How does a protein grip a surface crowded with charge? The site considered here, on the probable RNA-binding protein MJ0652 from Methanocaldococcus jannaschii, is largely helical and mixes glutamates and lysines with a few hydrophobic side chains. Charged groups are comfortable in water, so a binder that covers them must make up for the water it displaces.

The target sequence is: MVIFMTEEQKRKLTGKMKRMLRAKAHHLEPVVWVGKEGSEKVIKEVDRQLKERGLIKVKVRKAALLYEDKYEIAEKLAKACDAEVVSVVGHVITLFRPREGWKKYLAKKPKKKVKKDEKIIELFEKFKKKAVKE

The binder is a nanobody, which starts as: EVQLVESGGGLVQAGGSLRLSCAASGFTFIIRGMDWYRQAPGKQRVVVASITFSGKIGYSNSVKGRFTISRDNAKNTVYLQMNSLKPEDTAVYYCAAGLSSSLLGRKPDYWGQGTQVTVSS

This is the structural model for those sequences.
Amino acid sequence: MVIFMTEEQKRKLTGKMKRMLRAKAHHLEPVVWVGKEGSEKVIKEVDRQLKERGLIKVKVRKAALLYEDKYEIAEKLAKACDAEVVSVVGHVITLFRPREGWKKYLAKKPKKKVKKDEKIIELFEKFKKKAVKE
Amino acid sequence: EVQLVESGGGLVQAGGSLRLSCAASGFTFIIRGMDWYRQAPGKQRVVVASITFSGKIGYSNSVKGRFTISRDNAKNTVYLQMNSLKPEDTAVYYCAAGLSSSLLGRKPDYWGQGTQVTVSS
């Protein structure tokens, strides 16, 4: 038994998918700012922007870092909004939540169609000492 | 309105077990760290177990190996399984929620009303 599914159907963007999403996000402007009131105060707005756009940037202001580091902010927003962190570069967090839902990205999705595509997400793919990314 | 509601306390003989539950509402549970504190008569309230939003766990030395903290994010509930109970575990047990992901460290933002645990010899 090498790989197991958790009680929640884990999804995970492959490295290839993350690279594609980063490229798509390159020209995007931030649509949400996390300020001194912290990540929790912006959850509703992040959710709304993800519903509308699917792929967004969140800018972290210096004041927000007094109590939360940027990686903690990214993880909290992703968990609260059912999203994945695509990148954290400088003070900018890129989040993805497919507008069509996560069903296409569940870990056990067939890879035959998407082995050249970047849409398969499997959390256990990071156990890649023998795992496959695709 | 934030609410933390503890349950599962009671009277138990030494060596016995209890499971405490804390139902949370009024805040975003899955990004909060959750703690169990206890306060024995005449003593200060002290933390005994913590679990971060990401699932990291810490225990005080007095309960390590006997108590287990866990959380169920789907039910907005945190648990404390207390085994091998001793008379010195007698206290009011409080559920608490903090903003920080630090274990056993930062003063919580919200508190429950507490549930009494009494361990008889």

Numbering runs sequentially along each chain, with no antibody scheme, and CDR1, CDR2 and CDR3 are the nanobody's binding loops. Each candidate is made from, and compared with, the parent, meaning the best design so far. All structures and outcomes here are computed, and none comes from an experiment.

Problem: What follows from the binder mutations Ile31→Val in CDR1 and Arg106→Trp in CDR3?

Solution: Predicted affinity is about the same, and the starting design remains the parent. Neither design can be placed reliably on the target, so contacts cannot explain the result.

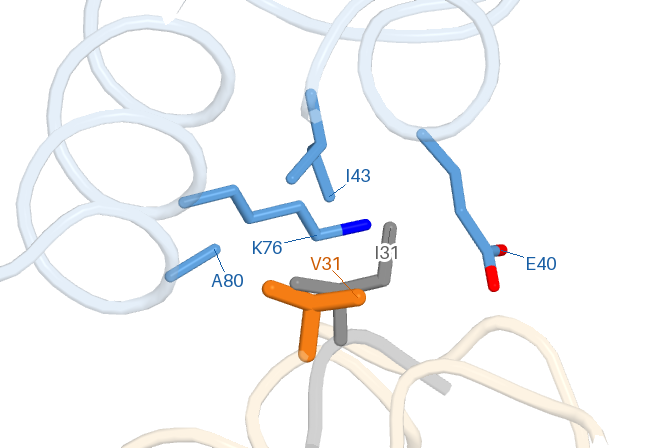
Ile31→Val is shown with the old side chain gray, the new one orange, and target Glu40, Ile43, Lys76 and Ala80 blue. In every panel, a dashed line is a polar contact in that particular model; the text goes by what most predictions agree on, which may be fewer bonds.

Problem: How does a candidate fare with Ile31→Tyr in CDR1, Phe53→Gln and Ser54→His in CDR2, and Ser101→Arg in CDR3?

Solution: It is predicted to bind worse and is dropped. Its position on the target is still uncertain, and no single mutation can be blamed.

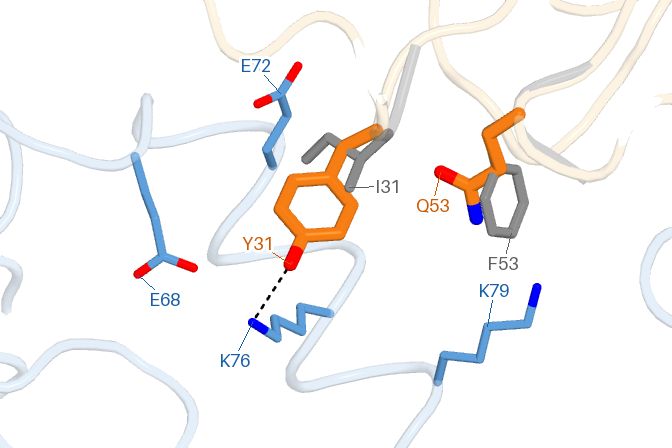
Ile31→Tyr and Phe53→Gln appear near target Glu68, Glu72, Lys76 and Lys79, with the old binder laid onto the new pose.

Problem: What happens when Ile31→Val is paired with Ser102→Lys in CDR3?

Solution: The calculation favors the pair, and this candidate becomes the parent. The binder now adopts a credible pose, with Val31 against target Glu40, Ile43 and Lys76. A small hydrophobic group plausibly suits the isoleucine and the carbon stems of its charged neighbours. Binder Lys102 finds no lasting partner, but that does not prove valine is responsible.

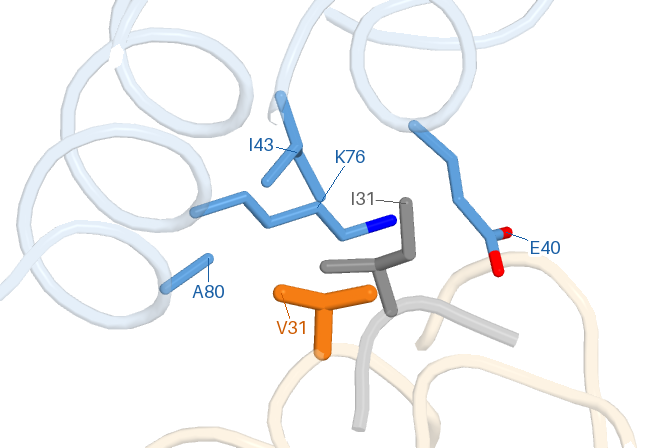
Ile31→Val is drawn among target Glu40, Ile43, Lys76 and Ala80.

Problem: What is the effect of Val31→Ile together with Ile57→Thr in CDR2?

Solution: The mutations are predicted to be tolerated, without gain, so the parent stays. Binder Ile31 touches target Glu40 and Lys76 but not Ile43, while position 57 has no steady contact either way. The pose shifts, bringing binder Phe53 onto target Lys79 and taking binder Ile30 off target Ala80. Valine thus seems dispensable at position 31.

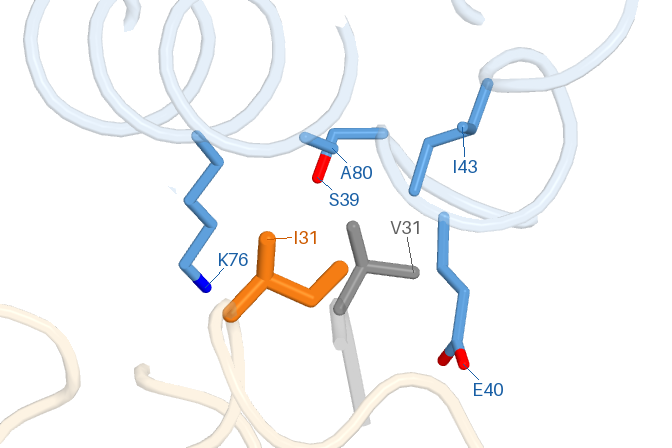
Val31→Ile is shown beside target Ser39, Glu40, Ile43, Lys76 and Ala80.

Problem: How do the aromatic CDR3 mutations Leu99→Tyr and Leu103→Phe affect the design?

Solution: They are predicted to boost binding and are carried forward. Tyr99 keeps the leucine's backbone hydrogen bond to target Lys76 and adds packing and a hydrogen bond with target Glu68. Phe103 lies against target Leu66 and Tyr67, where leucine had no stable hold.

As the pose adjusts, binder Ser100 and Lys102 hydrogen-bond to the target backbone at Tyr67 and Leu65, respectively. The gain may reflect a better seated CDR3, though the two mutations' shares cannot be separated here.

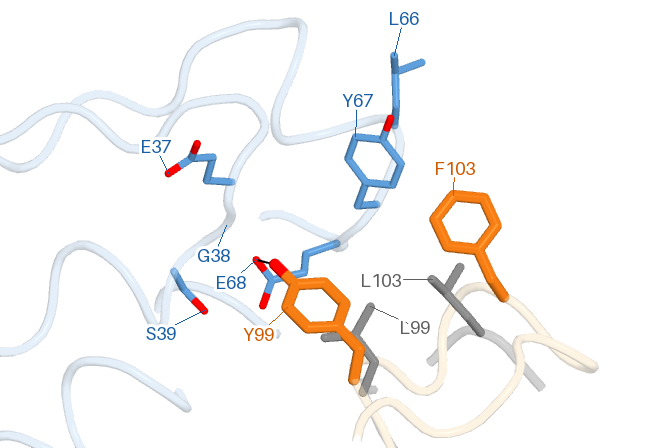
Leu99→Tyr and Leu103→Phe appear with target Ser39, Leu66, Tyr67 and Glu68.

Problem: What does Arg32→Trp in CDR1 do on its own?

Solution: Predicted affinity is far lower, and the parent is retained. Binder Arg32 forms a salt bridge with target Glu40, whereas the tryptophan candidate has no dependable pose. In this parent, the charge pair may help hold the binder in place.

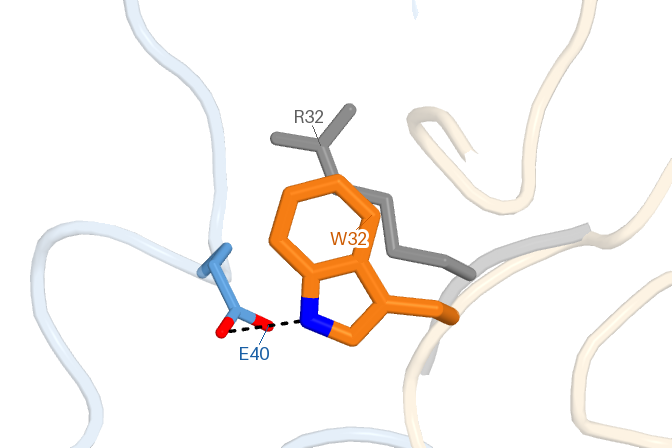
Arg32→Trp is shown next to target Glu40.

Problem: What if Arg32→Trp comes with Ser54→Asn in CDR2, and Gly98→Ser and Leu104→Phe in CDR3?

Solution: This candidate is predicted to bind better and becomes the parent. Trp32 replaces the salt bridge to target Glu40 with a hydrogen bond and packing. Asn54 lies against target Glu75 and hydrogen-bonds to it, where the shorter serine only grazes it. Binder Tyr99 also gains hydrogen bonds to target Ser39 and the backbone of Glu40.

Binder Ser98 and Phe104 make no persistent target contact, although they might shape CDR3. The value of tryptophan apparently depends on the residues that accompany it.

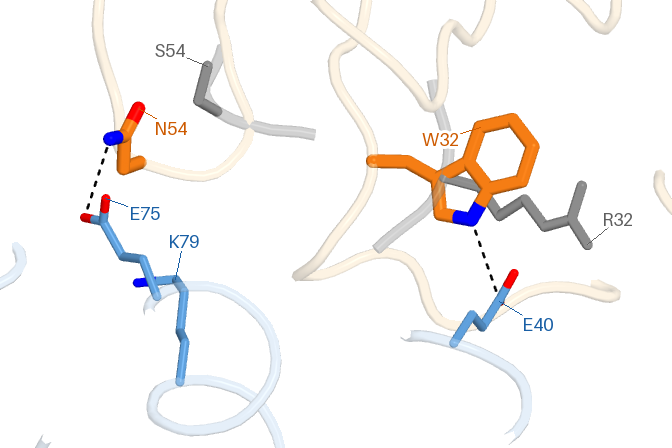
Arg32→Trp and Ser54→Asn are drawn with target Glu40, Glu75 and Lys79.

Problem: How does the design respond to Gly55→Asp in CDR2?

Solution: The mutation is predicted to be advantageous and is kept. Neither residue steadily touches the target, so direct contacts offer no explanation. Binder Phe53 gains a backbone hydrogen bond to target Lys79, while binder Ser101 loses its backbone bond to target Glu72. Replacing flexible glycine may settle the loop in a useful shape.

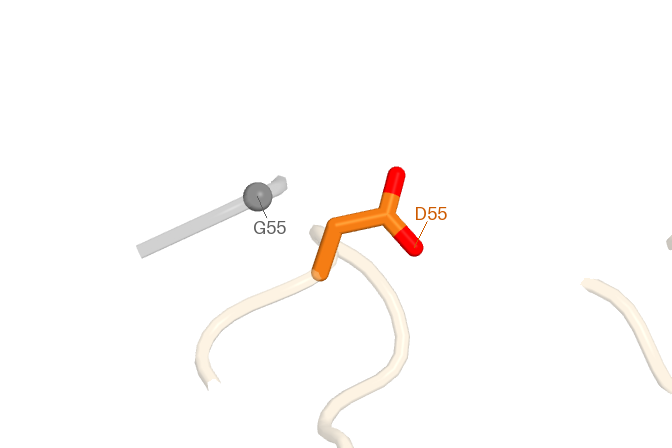
Gly55→Asp is shown with no target residue close enough to draw.

Problem: What comes of Lys102→Ser and Phe103→Leu, which restore starting residues in CDR3?

Solution: Predicted binding is essentially unchanged, and the parent stands. Binder position 102 gives up its contacts with target Leu65, Tyr67 and Glu68, and position 103 leaves target Leu66 and Tyr67. Binder Ser101 regains its backbone bond to target Glu72. Either this edge of the interface contributes little, or the loop compensates.

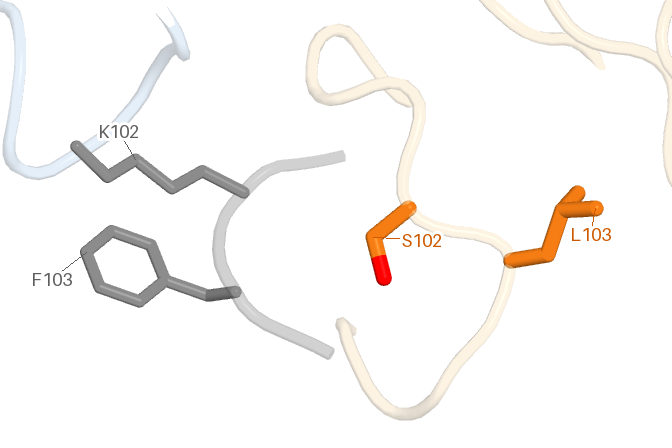
Lys102→Ser and Phe103→Leu appear with the old binder laid onto the new pose and no target residue near enough to draw.

Problem: How does a candidate with Thr28→Trp and Trp32→Arg in CDR1, plus Ser100→Ile and Phe103→Tyr in CDR3, compare?

Solution: It is strongly disfavored by the calculation and is discarded. Trp28 reaches target Lys44 but lacks threonine's side-chain hydrogen bond to target Glu40, and Arg32 returns to a salt bridge with that glutamate. Ile100 loses serine's bond to the backbone of target Tyr67, while Tyr103 packs much as phenylalanine does.

The pose moves, and binder Tyr99 loses its hold on target Ser39 and Glu40. That may be costly, but the cause cannot be assigned to one mutation.

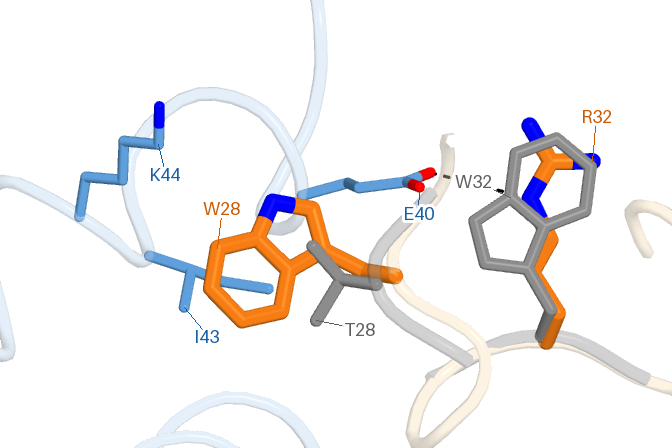
Thr28→Trp and Trp32→Arg are shown by target Glu40, Ile43 and Lys44, with the old binder overlaid on the new pose.

Problem: What is the outcome of Phe103→Pro alone?

Solution: Proline is predicted to diminish binding and is not adopted. Packing against target Leu66 and Tyr67 disappears, and binder Phe53 loses its backbone bond to target Lys79. Since leucine, alongside Lys102→Ser, gives up the same packing without penalty, the likelier trouble is proline's constraint on the CDR3 backbone.

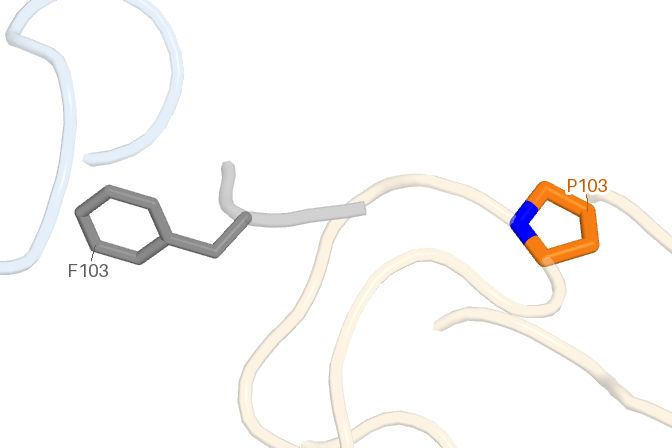
Phe103→Pro is shown with the old binder overlaid on the new pose and no target residue within drawing range.

Problem: What does Asn54→Trp do in CDR2?

Solution: Predicted affinity falls, so Asn54 stays. Tryptophan still rests on target Glu75 and reaches target Lys116 and Ile120, but the hydrogen bond to Glu75 is gone and the pose shifts. A compact hydrogen-bond donor seems to suit this glutamate better than a bulky ring with a wider reach.

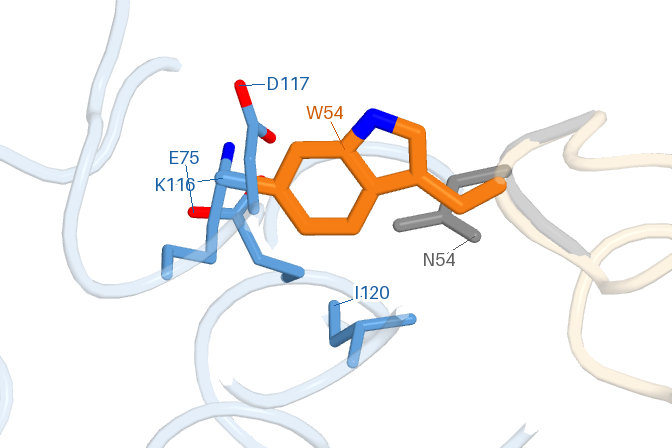
Asn54→Trp appears with target Glu75, Lys116, Asp117 and Ile120, the old binder being laid onto the new pose.

Problem: How do Tyr99→Leu and Phe103→Leu fare together?

Solution: The candidate is predicted to bind worse and is set aside. Leu99 keeps the backbone bond to target Lys76 and touches target Tyr67 and Glu68, but the hydrogen bonds to target Ser39 and Glu40 vanish. Leu103 loses the ring's packing. Because Phe103→Leu is tolerated in an earlier pairing, suspicion falls mainly on the loss of tyrosine.

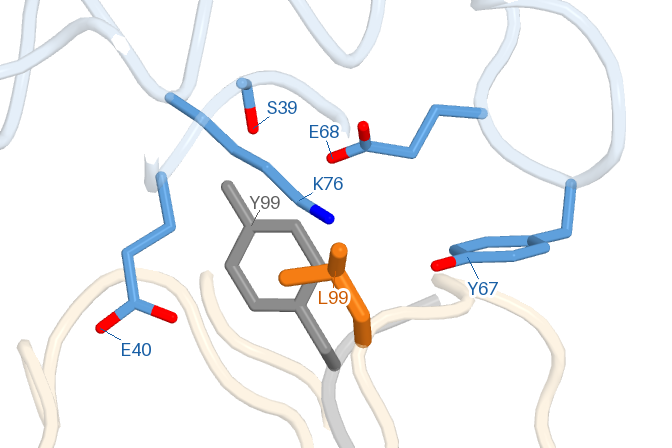
Tyr99→Leu is drawn with target Ser39, Glu40, Tyr67, Glu68 and Lys76.

Problem: What results from Thr28→Ile combined with Trp32→Arg?

Solution: The calculation disfavors the combination, leaving the parent in place. Ile28 retains packing on target Glu40 and Ile43 and a backbone bond to Glu40, but cannot make threonine's side-chain bond. Arg32 trades tryptophan's hydrogen bond and packing for a salt bridge. Binder Tyr99 again loses its bond to the backbone of target Glu40, suggesting that binder positions 32 and 99 influence each other.

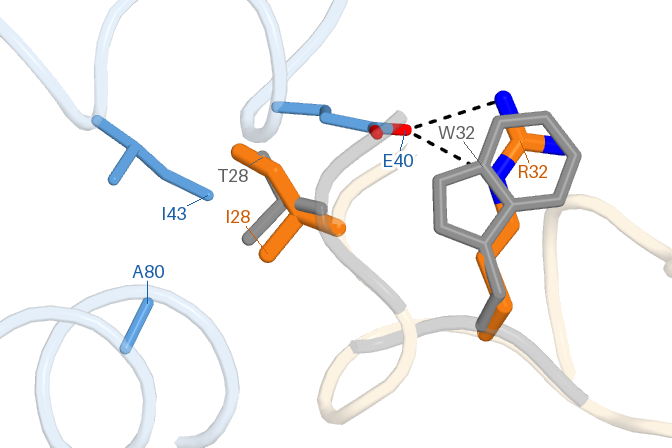
Thr28→Ile and Trp32→Arg are shown near target Glu40, Ile43 and Ala80.

Problem: What happens when Tyr99→Lys places a positive charge in CDR3?

Solution: The mutation is predicted to be damaging, and tyrosine is retained. Of this position's contacts, only the backbone bond to target Lys76 survives, and the pose shifts. Lysine forms no salt bridge with target Glu40 or Glu68. Opposite charge alone seems a poor substitute for a ring that packs and a hydroxyl that hydrogen-bonds.

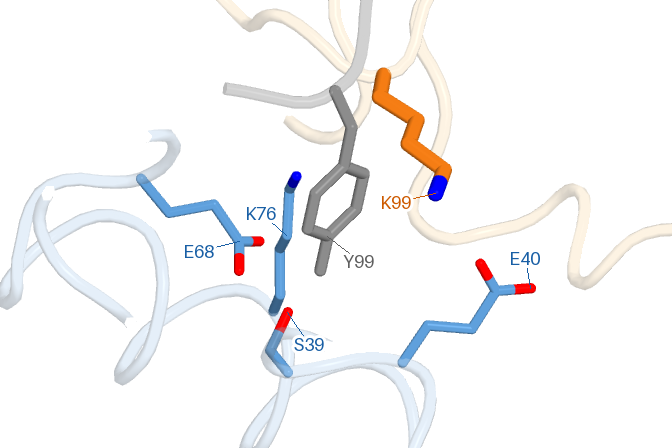
Tyr99→Lys appears among target Ser39, Glu40, Glu68 and Lys76.

Problem: How does Thr28→Ile fare alongside Lys107→Arg in CDR3?

Solution: Predicted affinity is slightly higher, making this candidate the parent. Ile28 preserves the backbone bond to target Glu40 and the packing on target Glu40 and Ile43, so threonine's hydroxyl appears unnecessary. Binder position 107 has no lasting contact before or after, while binder Ser101 recovers its backbone bond to target Glu72. Either mutation could supply the small gain.

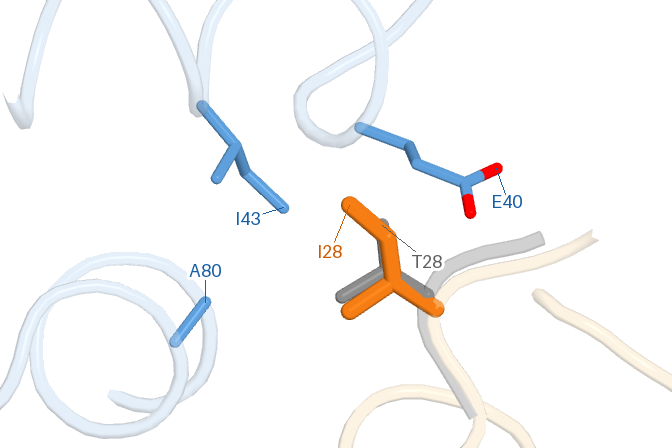
Thr28→Ile is drawn beside target Glu40, Ile43 and Ala80.

Problem: What is the effect of Ile28→Thr with Tyr99→Leu?

Solution: This candidate is predicted to bind far worse and is dropped. Thr28 restores its side-chain bond to target Glu40, but Leu99 keeps only packing on target Glu68 and the backbone bond to target Lys76. The pose changes, and binder Trp32 no longer lies against Glu40. Given the earlier parents that carry Thr28, losing tyrosine is probably the main cost.

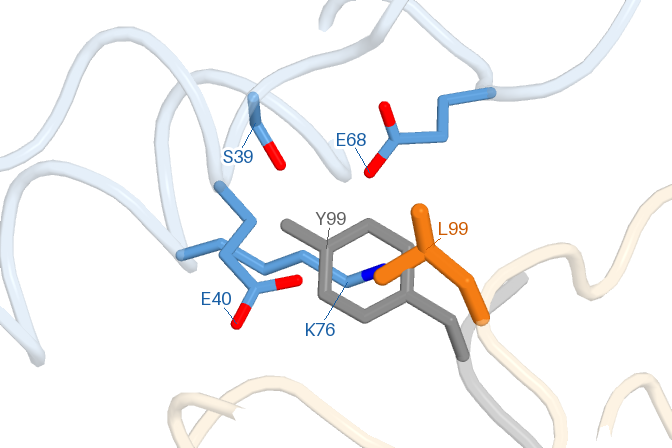
Tyr99→Leu is shown with target Ser39, Glu40, Glu68 and Lys76.

Problem: What does Trp32→Arg do by itself in the present parent?

Solution: It is predicted to diminish binding greatly, so Trp32 stays. Arginine both packs against target Glu40 and forms a salt bridge with it, yet the binder moves: its Ile28 leaves Glu40, and its Tyr99 loses the bond to target Ser39. This isolates a preference for tryptophan, opposite to that of the earlier parent. The ring may support neighbouring contacts only once the surrounding loops accommodate it.

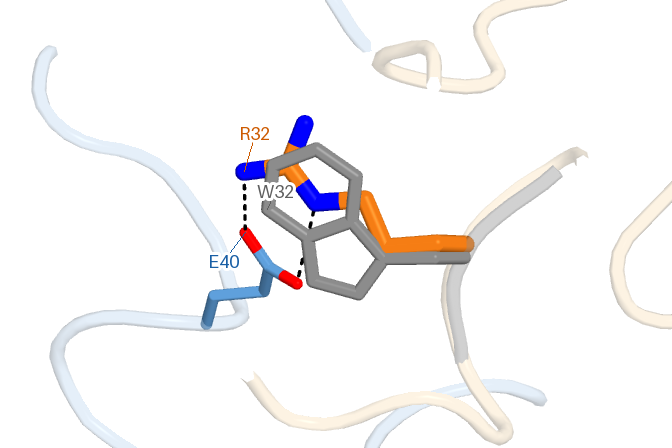
Trp32→Arg appears at target Glu40, with the old binder laid onto the new pose.

Problem: What follows when Trp32→Arg and Tyr99→Leu are combined?

Solution: Predicted affinity is lower, and the parent is unchanged. Arg32 pairs with target Glu40, while Leu99 lacks tyrosine's bonds to target Ser39 and Glu40. The penalty is milder than for arginine alone, so the effects do not simply add. In the shifted pose, binder Asp55 and Lys56 meet target Lys128 and Val132, respectively, which might offset some of the loss.

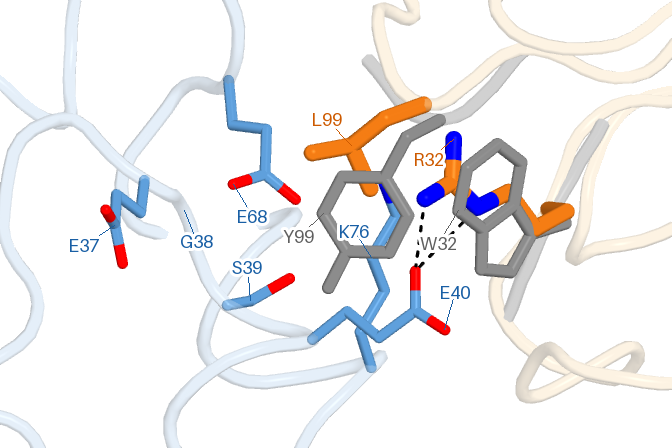
Tyr99→Leu and Trp32→Arg are drawn near target Ser39, Glu40, Glu68 and Lys76, with the old binder overlaid on the new pose.

The best design overall is the parent that gains Thr28→Ile and Lys107→Arg. It also carries Val31, Trp32, Asn54, Asp55, Ser98, Tyr99, Lys102, Phe103 and Phe104 from earlier candidates. It is predicted to bind far better than the starting nanobody, with a confidently modelled interface.

Its sequence is: EVQLVESGGGLVQAGGSLRLSCAASGFIFIVWGMDWYRQAPGKQRVVVASITFNDKIGYSNSVKGRFTISRDNAKNTVYLQMNSLKPEDTAVYYCAASYSSKFFGRRPDYWGQGTQVTVSS

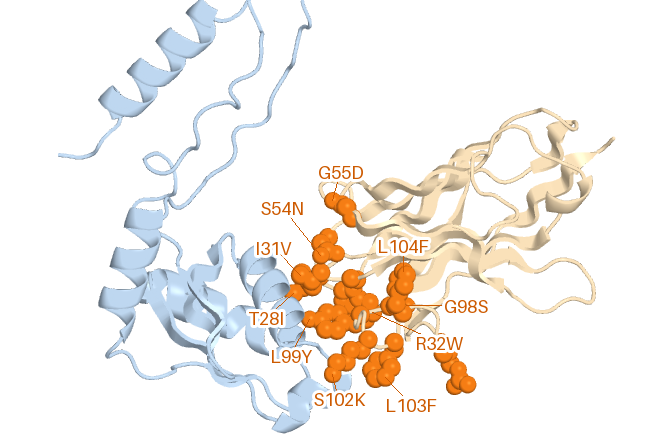
The whole final complex is shown with the target pale blue, the binder pale orange, and side chains that differ from the start as orange spheres.

The predictions favor a binder that meets this charged surface with side chains able both to pack and to hydrogen-bond. The clearest case is binder Tyr99, which spans target Ser39, Glu40, Glu68 and Lys76. Binder Trp32 is favored against target Glu40, although only in designs that also carry Asn54, Ser98 and Phe104. Position 54 appears to suit a compact polar residue such as asparagine, facing target Glu75.

Around these, the favored design places branched side chains at binder positions 28, 30 and 31, covering target Glu40, Ile43, Lys76, Lys79 and Ala80. Binder Phe53 lies along target Glu72, Glu75 and Lys76, while binder Ser100 and Ser101 hydrogen-bond to the target's Tyr67 backbone and Glu72. Aspartate is preferred to glycine at binder position 55, probably indirectly, and positions 102 and 103 allow some latitude.

In this setting, the predictions argue against leucine or lysine at binder position 99, tryptophan at 54, proline at 103, and a return to arginine at 32, however attractive its salt bridge looks.